Biochemist: How does this 84-residue minibinder sit on its target, a nuclease from Alphaproteobacteria?

Target: MQFGSDQPEAVSAAELPVAGPQDTLSATFALCGGGNRSDCVVDGDTFWLAGEKYRVLDINTPETSTPRCDREYELGQAATRRFIELLNAGPFRLESGAEETDRYGRKLRRVMRGQQSLGDVLVAEGLAENWQGFRRDWC

Starting design: NEKKELKKVKKYYKKLYKKLKKRVKYLYENKGGPSLSDLDRILKFWDRRLRKKYKKTLGTPKGQAEYYRDKATILLKILDKLPQ

Here is the predicted structure of the unmutated complex.
């Protein structure tokens, strides 16, 4: 008689994005906090680069300013920290989707490293979801 | 003295909080916020957490000033995410 395990598999370091020749952007990112918004992360799907505000295409992360519960807030904080780590880990590039900006004036971009998006890494780690028309209930 | 100055700082942030709350409520009612019931839930969430954070110091002018500063800061973050 065999006893099964129902644990999710962790994403290994060998699956993380590796930069390619087209990945020419890099900066040192920190959490946004001051009035000077140049290279900083607002939350897991929103960041500033070179004075421009970006929204990561095709994903949502848990809210950190309007969370619905403690769990959403804590996951949103984790997603924010992880996105800072991913951005700082090496060069990347920004790819446009169908629209250049949203109604708030944020530039809509997929953040790419090699053949992978950093947004997809967050989804695989359980810190984001692919956009589905609604915000997920993280509670 | 120091306590008198801290009471002035507390009064400043309390007034700022009240002004920002009125502006956020207006935007929620009139300019595309999710709903007033969502706003009430969000504000209660933060009030509960901030009262816990400052539980030991809310009886002092310094703790009250920090409490209202943090409440105002949260409303500024919410405003930054609303269409103007």
């Amino acid at each position: 008689m065999q006893f099964g395990s129902d644990q999710p598999e962790a994403v290994s370091a060998a699956e993380l994005p590796v930069a390619g020749p087209q990945d020419t952007l890099s900066a040192t990112f920190a959490l946004c906090g001051g009035g000077n918004r140049s290279d900083c992360v607002v939350d897991g799907d929103t960041f500033w680069l070179a004075g421009e505000k970006y929204r990561v295409l095709d994903i949502n992360t848990p809210e950190t300013s309007t969370p619905r519960c403690d769990r959403e807030y804590e996951l949103g904080q984790a997603a924010t920290r992880r996105f800072i780590e991913l951005l700082n880990a090496g060069p990347f590039r920004l790819e446009s989707g169908a629209e250049e900006t949203d109604r708030y004036g944020r530039k809509l971009r997929r953040v790419m490293r090699g053949q992978q998006s950093l947004g997809d890494v967050l989804v695989a780690e359980g810190l984001a979801e692919n956009w589905q028309g609604f915000r997920r209930d993280w509670c | 003295n120091e306590k008198k100055e801290l009471k002035k700082v507390k009064k400043y942030y309390k007034k700022l909080y009240k002004k920002l709350k009125k502006r956020v409520k207006y935007l929620y009612e009139n300019k595309g916020g999710p709903s007033l019931s969502d706003l009430d839930r969000i504000l209660k969430f933060w009030d509960r957490r901030l009262r816990k954070k400052y539980k030991k110091t809310l009886g002092t002018p310094k703790g009250q000033a920090e409490y209202y500063r943090d409440k105002a800061t949260i409303l500024l973050k919410i405003l930054d995410k609303l269409p103007q």

Structural biologist: Binder helix 2 lays I42, F45 and W46 against the target's S65–P67 loop and nearby Y73. On helix 3, D80 forms salt bridges with target R37 and K53, and K81 with target D43 and E63. All structures and binding effects here are computed, not measured.

Biochemist: Call the best so far the working design, and compare each mutant with it. What happens with F to N at position 45?

Structural biologist: Predicted binding decreases. F45 rests against target P67, C69, D70 and Y73, a patch that small, polar asparagine probably covers poorly. The mutant cannot be placed reliably.

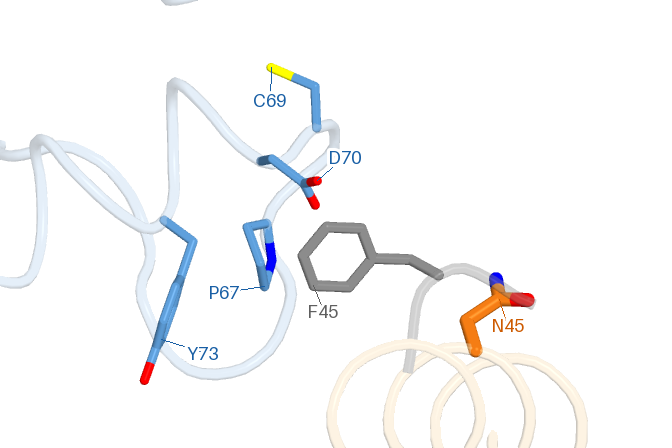
F to N at position 45, old side chain gray and new orange, with target P67, C69, D70 and Y73 blue. Throughout, dashed lines are the polar contacts of just the one model drawn; only those that persist from model to model count as bonds in the text.

Biochemist: Is R to E at position 41, with W to V at 46, better or worse?

Structural biologist: Worse, by prediction. R41 and W46 hydrogen-bond to the target backbone at P67 and S65, respectively. Neither replacement side chain can donate such a bond, a plausible cause, though the mutant's position is uncertain.

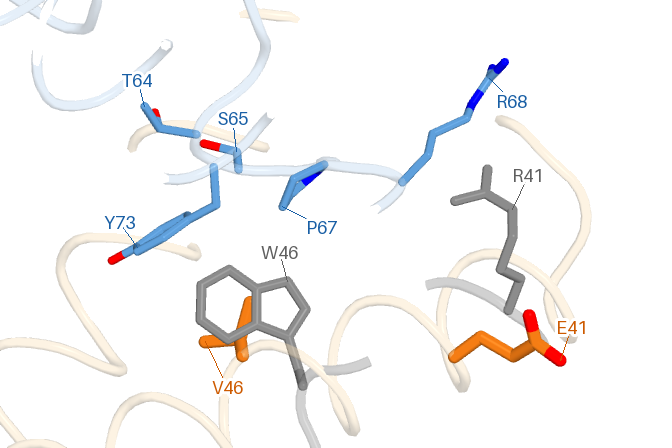
R to E at position 41 and W to V at 46, with target S65, P67 and R68.

Biochemist: Imagine I to Y at position 42 and I to V at 74. How does affinity compare?

Structural biologist: Modelled affinity is lower. I42 leans on target T66, while I74 grazes target S65. Tyrosine may be too bulky, but no dependable complex emerges to check that.

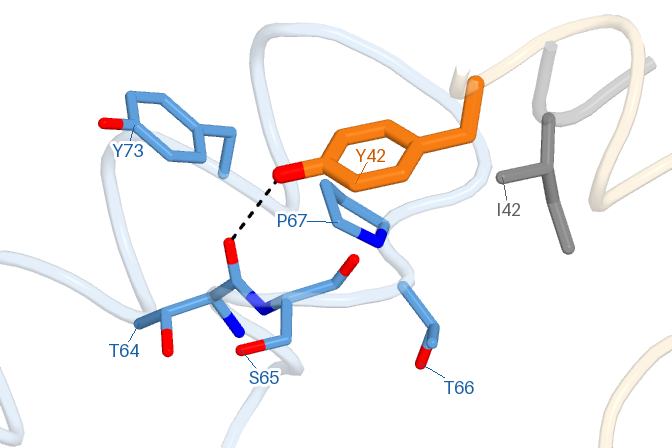
I to Y at position 42, with target S65, T66 and P67.

Biochemist: Does W to H at position 46 gain or lose affinity?

Structural biologist: It gains substantially in predicted affinity and becomes the working design. Histidine keeps the backbone bond to target S65 and packing against S65 and Y73, letting go of P67. Binder R49 trades its salt bridge with target D70 for a hydrogen bond to Y73, and binder R41 no longer sits close to the positive charge of target R68. The smaller ring may let the helix settle more comfortably.

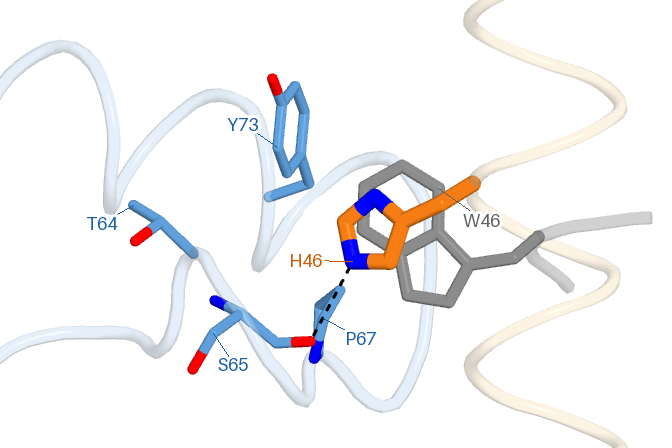
W to H at position 46, with target S65, P67 and Y73.

Biochemist: How's binding affected by I to F at position 78?

Structural biologist: Very negatively, in the prediction. I78 nestles against target S65 and T66, where a rigid ring probably lacks room. The new contacts are unresolved.

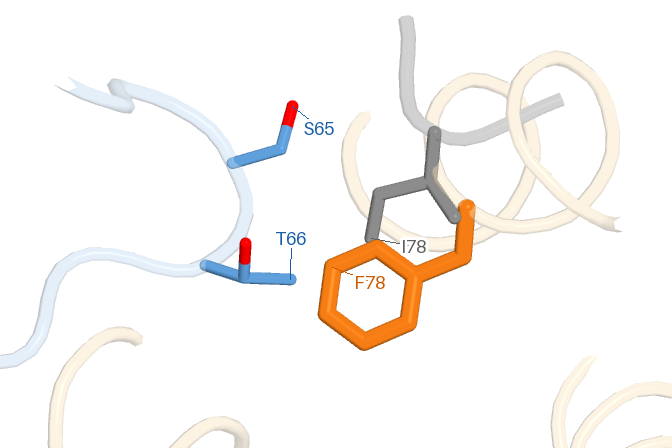
I to F at position 78, with target S65 and T66.

Biochemist: What happens with I to F at position 42 plus D to E at 80?

Structural biologist: Computed binding falls sharply. I42 meets target T66, and D80 pairs with target R37. Both replacements are larger and may disturb that spacing, but the mutant has no trustworthy placement.

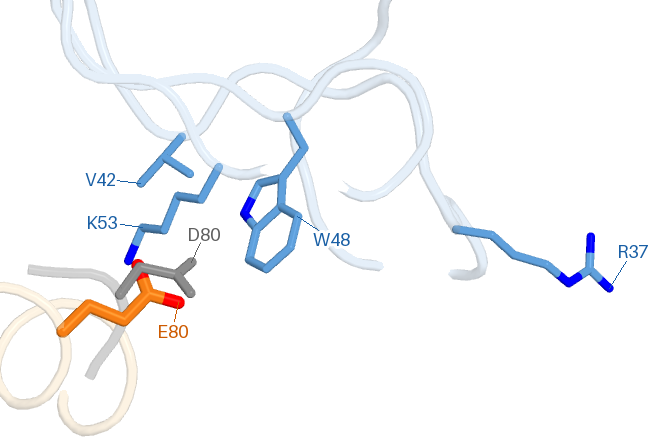
D to E at position 80, with target R37, W48 and K53.

Biochemist: Would R to Q at position 41 with K to Y at 81 bind better or worse?

Structural biologist: Far worse, as modelled. R41 bonds to the target's P67 backbone, and K81 pairs with its acidic D43 and E63. Tyrosine cannot form those salt bridges, a likely cost, although the new arrangement is unclear.

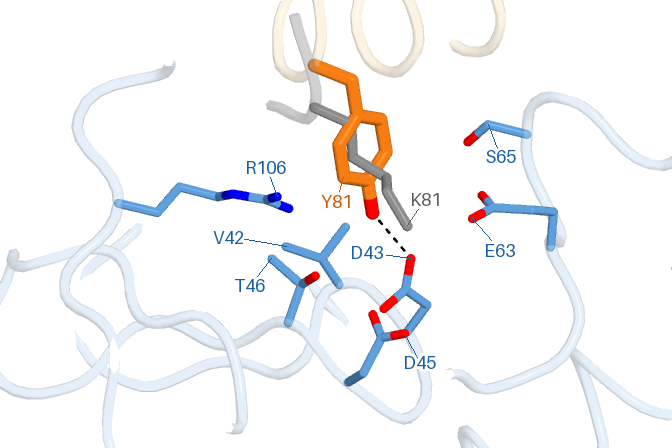
K to Y at position 81, with target D43, D45 and E63.

Biochemist: Suppose the only differences are R to K at position 41 and H to L at 46. How does affinity compare?

Structural biologist: Expected affinity is much lower. Lysine preserves the charge, but leucine cannot reproduce histidine's hydrogen bond to target S65. With two mutations and no convincing complex, that explanation is tentative.

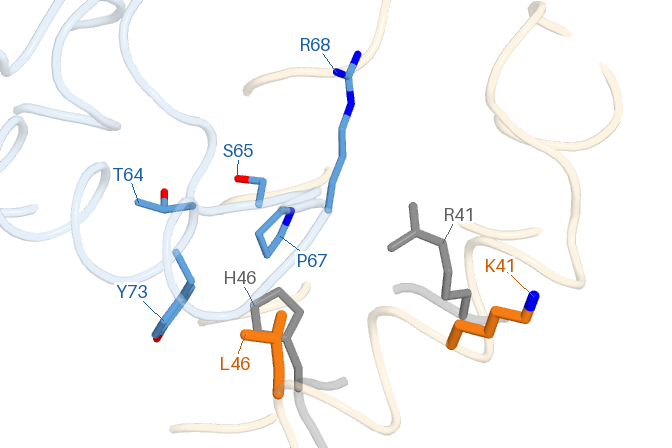
R to K at position 41 and H to L at 46, with target S65, P67 and Y73.

Biochemist: Does F to L at position 45, with K to N at 77, gain or lose affinity?

Structural biologist: The predicted gain is large, and both mutations carry forward. L45 only skims target P67 and D70, where phenylalanine packs. Position 77 exchanges a hydrogen bond to target T64 for one to R37, plus packing on V42. Binder Y13 and T73 now engage target G34, and binder D80 bonds to target W48, though binder R41 loses its backbone bond. Closer seating of helix 3 may explain the gain, but neither mutation is tested alone.

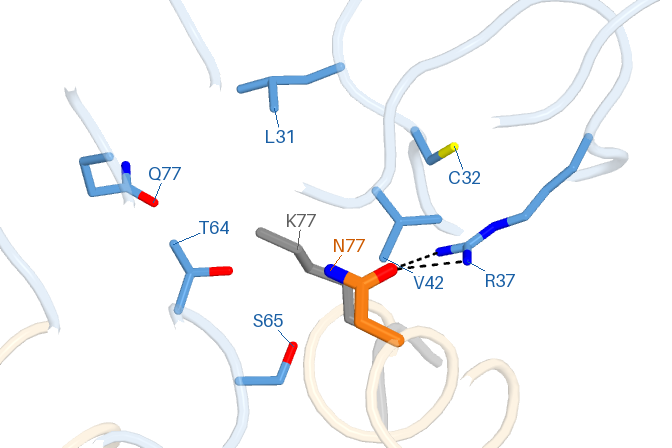
K to N at position 77, with target R37, V42 and T64.

Biochemist: How's binding affected by H to M at position 46 and P to D at 83?

Structural biologist: It is predicted to suffer badly. Methionine lacks histidine's donor for the target S65 backbone, and aspartate puts charge where proline lies against target Y104. Either could matter; the mutant's fit remains undetermined.

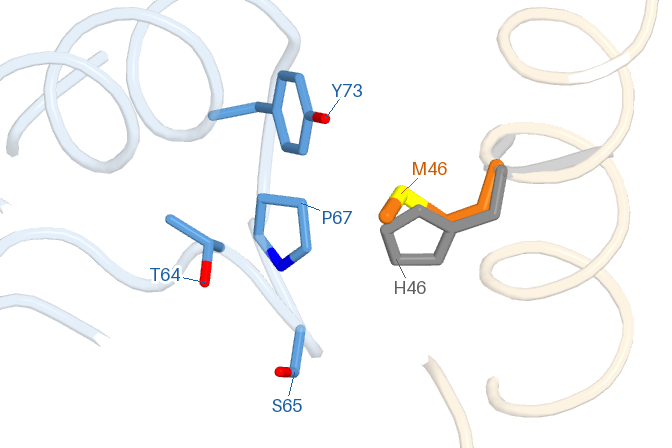
H to M at position 46, overlaid on the earlier design's pose, with target S65 and Y73.

Biochemist: What happens with R to L at position 41 and D to E at 80?

Structural biologist: Modelled binding decreases steeply. R41 now only brushes the target, whereas D80 bonds with target R37, W48 and K53. No reliable pose emerges, but both mutants containing E80 fare poorly, suggesting its extra length disrupts this network.

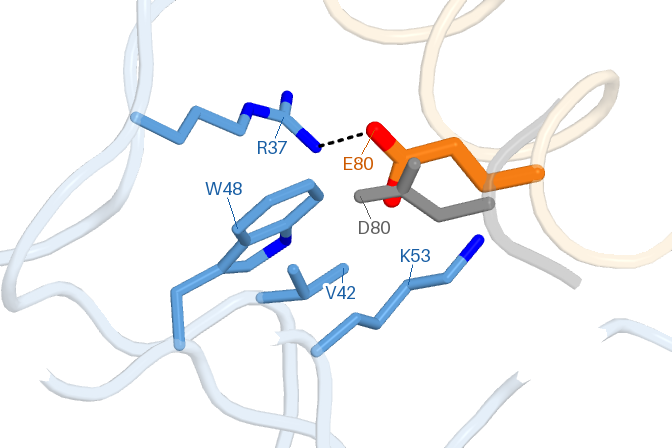
D to E at position 80, with target R37, V42, W48 and K53.

Biochemist: Is H to W at position 46 with D to N at 80 better or worse?

Structural biologist: Much worse, by prediction. Tryptophan retains the bond to target S65, but neutral N80 loses the whole aspartate network and merely grazes target Y104. The binder shifts, and its D38 pairs with target R68, apparently too little compensation.

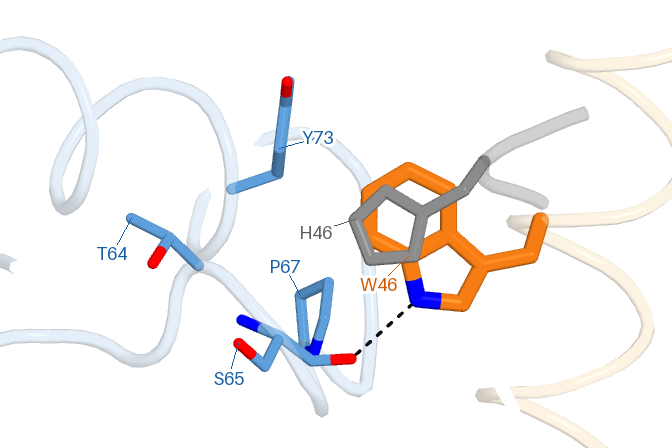
H to W at position 46, with target S65, P67 and Y73.

Biochemist: Imagine just T to S at position 73. How does affinity compare?

Structural biologist: Computed affinity is far lower. Serine still touches target G33 but loses the hydrogen bond to the G34 backbone. Threonine's methyl group may hold its hydroxyl in position.

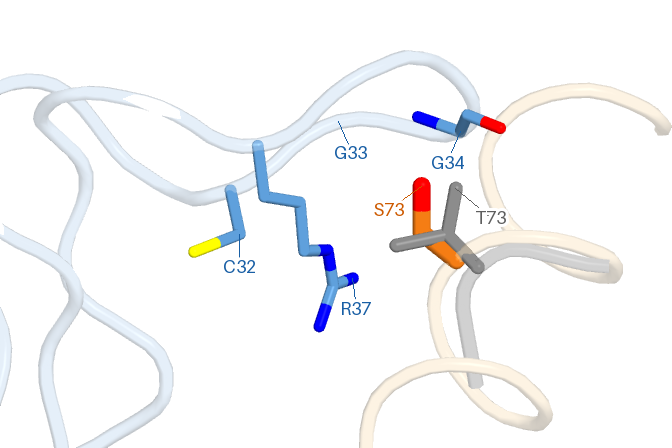
T to S at position 73, with target G33 and G34.

Biochemist: Does R to M at position 41 with I to L at 74 gain or lose affinity?

Structural biologist: It loses heavily in predicted affinity. M41 makes no lasting contact, while L74 presses more closely on target S65. Binder R49 regains its bridge to target D70, but binder H46 loses hold of target S65 and Y73, perhaps displaced by leucine.

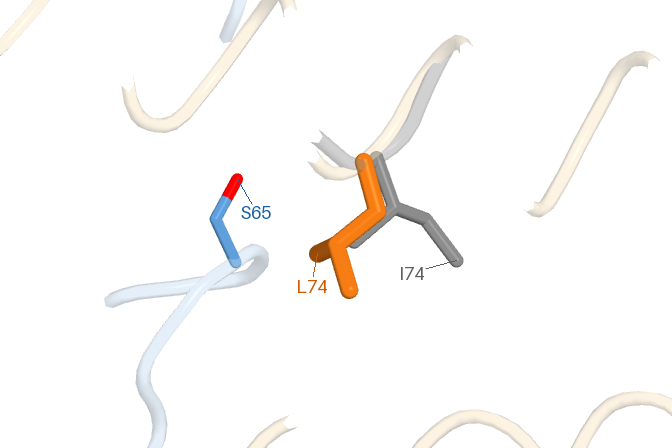
I to L at position 74, with target S65.

Biochemist: How's binding affected by I to S at position 42 and T to A at 73?

Structural biologist: Negatively, as modelled. S42 keeps contact with target T66 and adds a backbone bond to P67, but alanine has no hydroxyl for target G34, and binder Y13 leaves that glycine too. Those losses seem to outweigh the gains along helix 2.

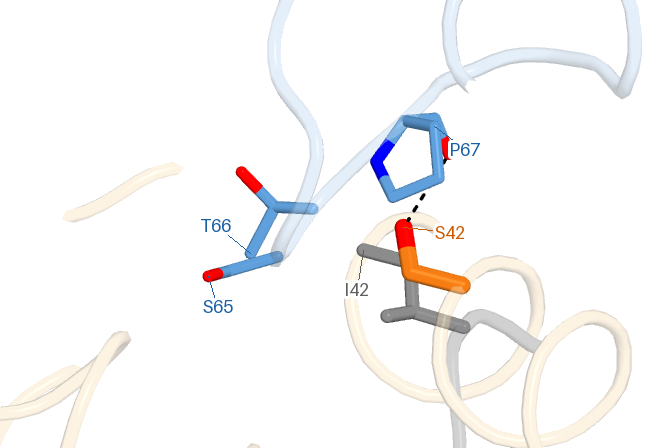
I to S at position 42, with target T66 and P67.

Biochemist: What happens with P to M at position 34 and L to F at 45?

Structural biologist: Predicted binding increases, making this the working design. M34 reaches from a binder loop to target T66, where proline has no steady contact, and F45 covers target P67 and Y73. Either or both may help by burying more surface.

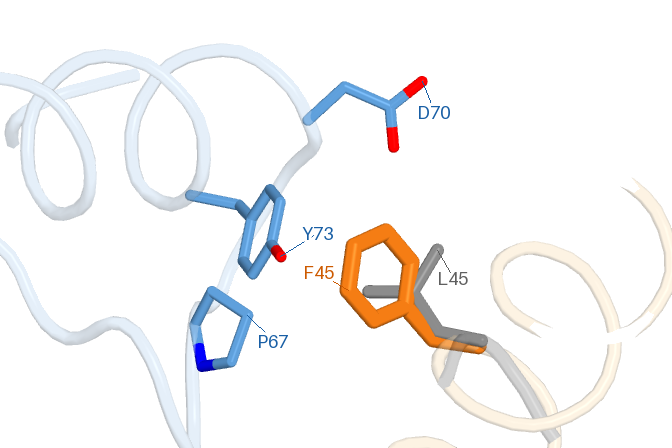
L to F at position 45, with target P67, D70 and Y73.

Biochemist: Would R to D at position 49 with N to E at 77 bind better or worse?

Structural biologist: Far worse, the prediction says. R49 bonds to target Y73, and N77 to target R37. The new acids might be repelled by target carboxylates such as D70, though the complex is too uncertain to tell.

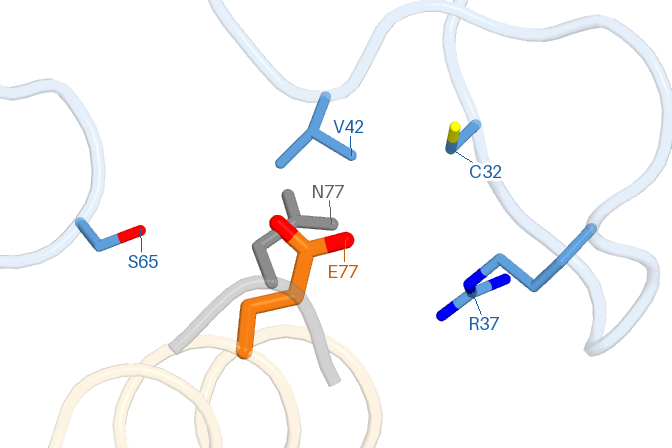
N to E at position 77, with target R37 and V42.

Biochemist: Which design comes out best?

Structural biologist: The one carrying P to M at position 34, W to H at 46 and K to N at 77. It has a confidently modelled interface and is predicted to bind far better than the start.

Final design: NEKKELKKVKKYYKKLYKKLKKRVKYLYENKGGMSLSDLDRILKFHDRRLRKKYKKTLGTPKGQAEYYRDKATILLNILDKLPQ

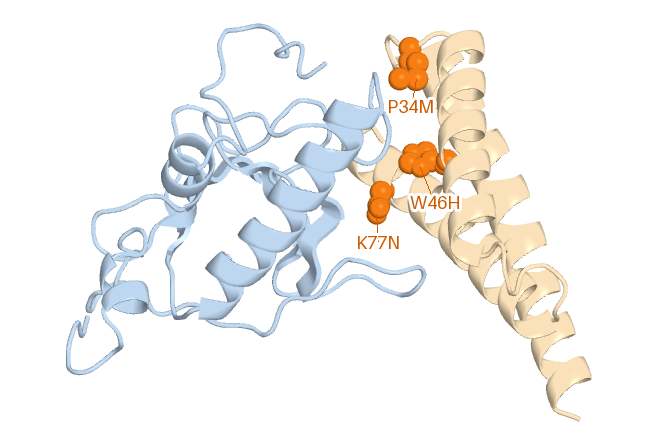
The final complex, target pale blue and binder pale orange, with side chains differing from the start as orange spheres.

Biochemist: So what does this target want from a binder?

Structural biologist: Against the target's S65–P67 loop and Y73, the predictions favor a compact hydrogen-bond donor, H46, surrounded by nonpolar M34, I42, F45 and I78, with R49 bonding to the tyrosine. Leucine also serves at 45. On helix 3 they favor T73 beside target G33 and G34, neutral N77 at target R37, short acidic D80 among target R37, W48 and K53, and positive K81 facing target D43, D45 and E63.

Single mutations argue against asparagine at 45, tryptophan at 46, serine at 73 and phenylalanine at 78. Paired mutations suggest, less firmly, avoiding aromatics at 42, side chains without a donor at 46, extra length at 80 and loss of charge at 80 or 81.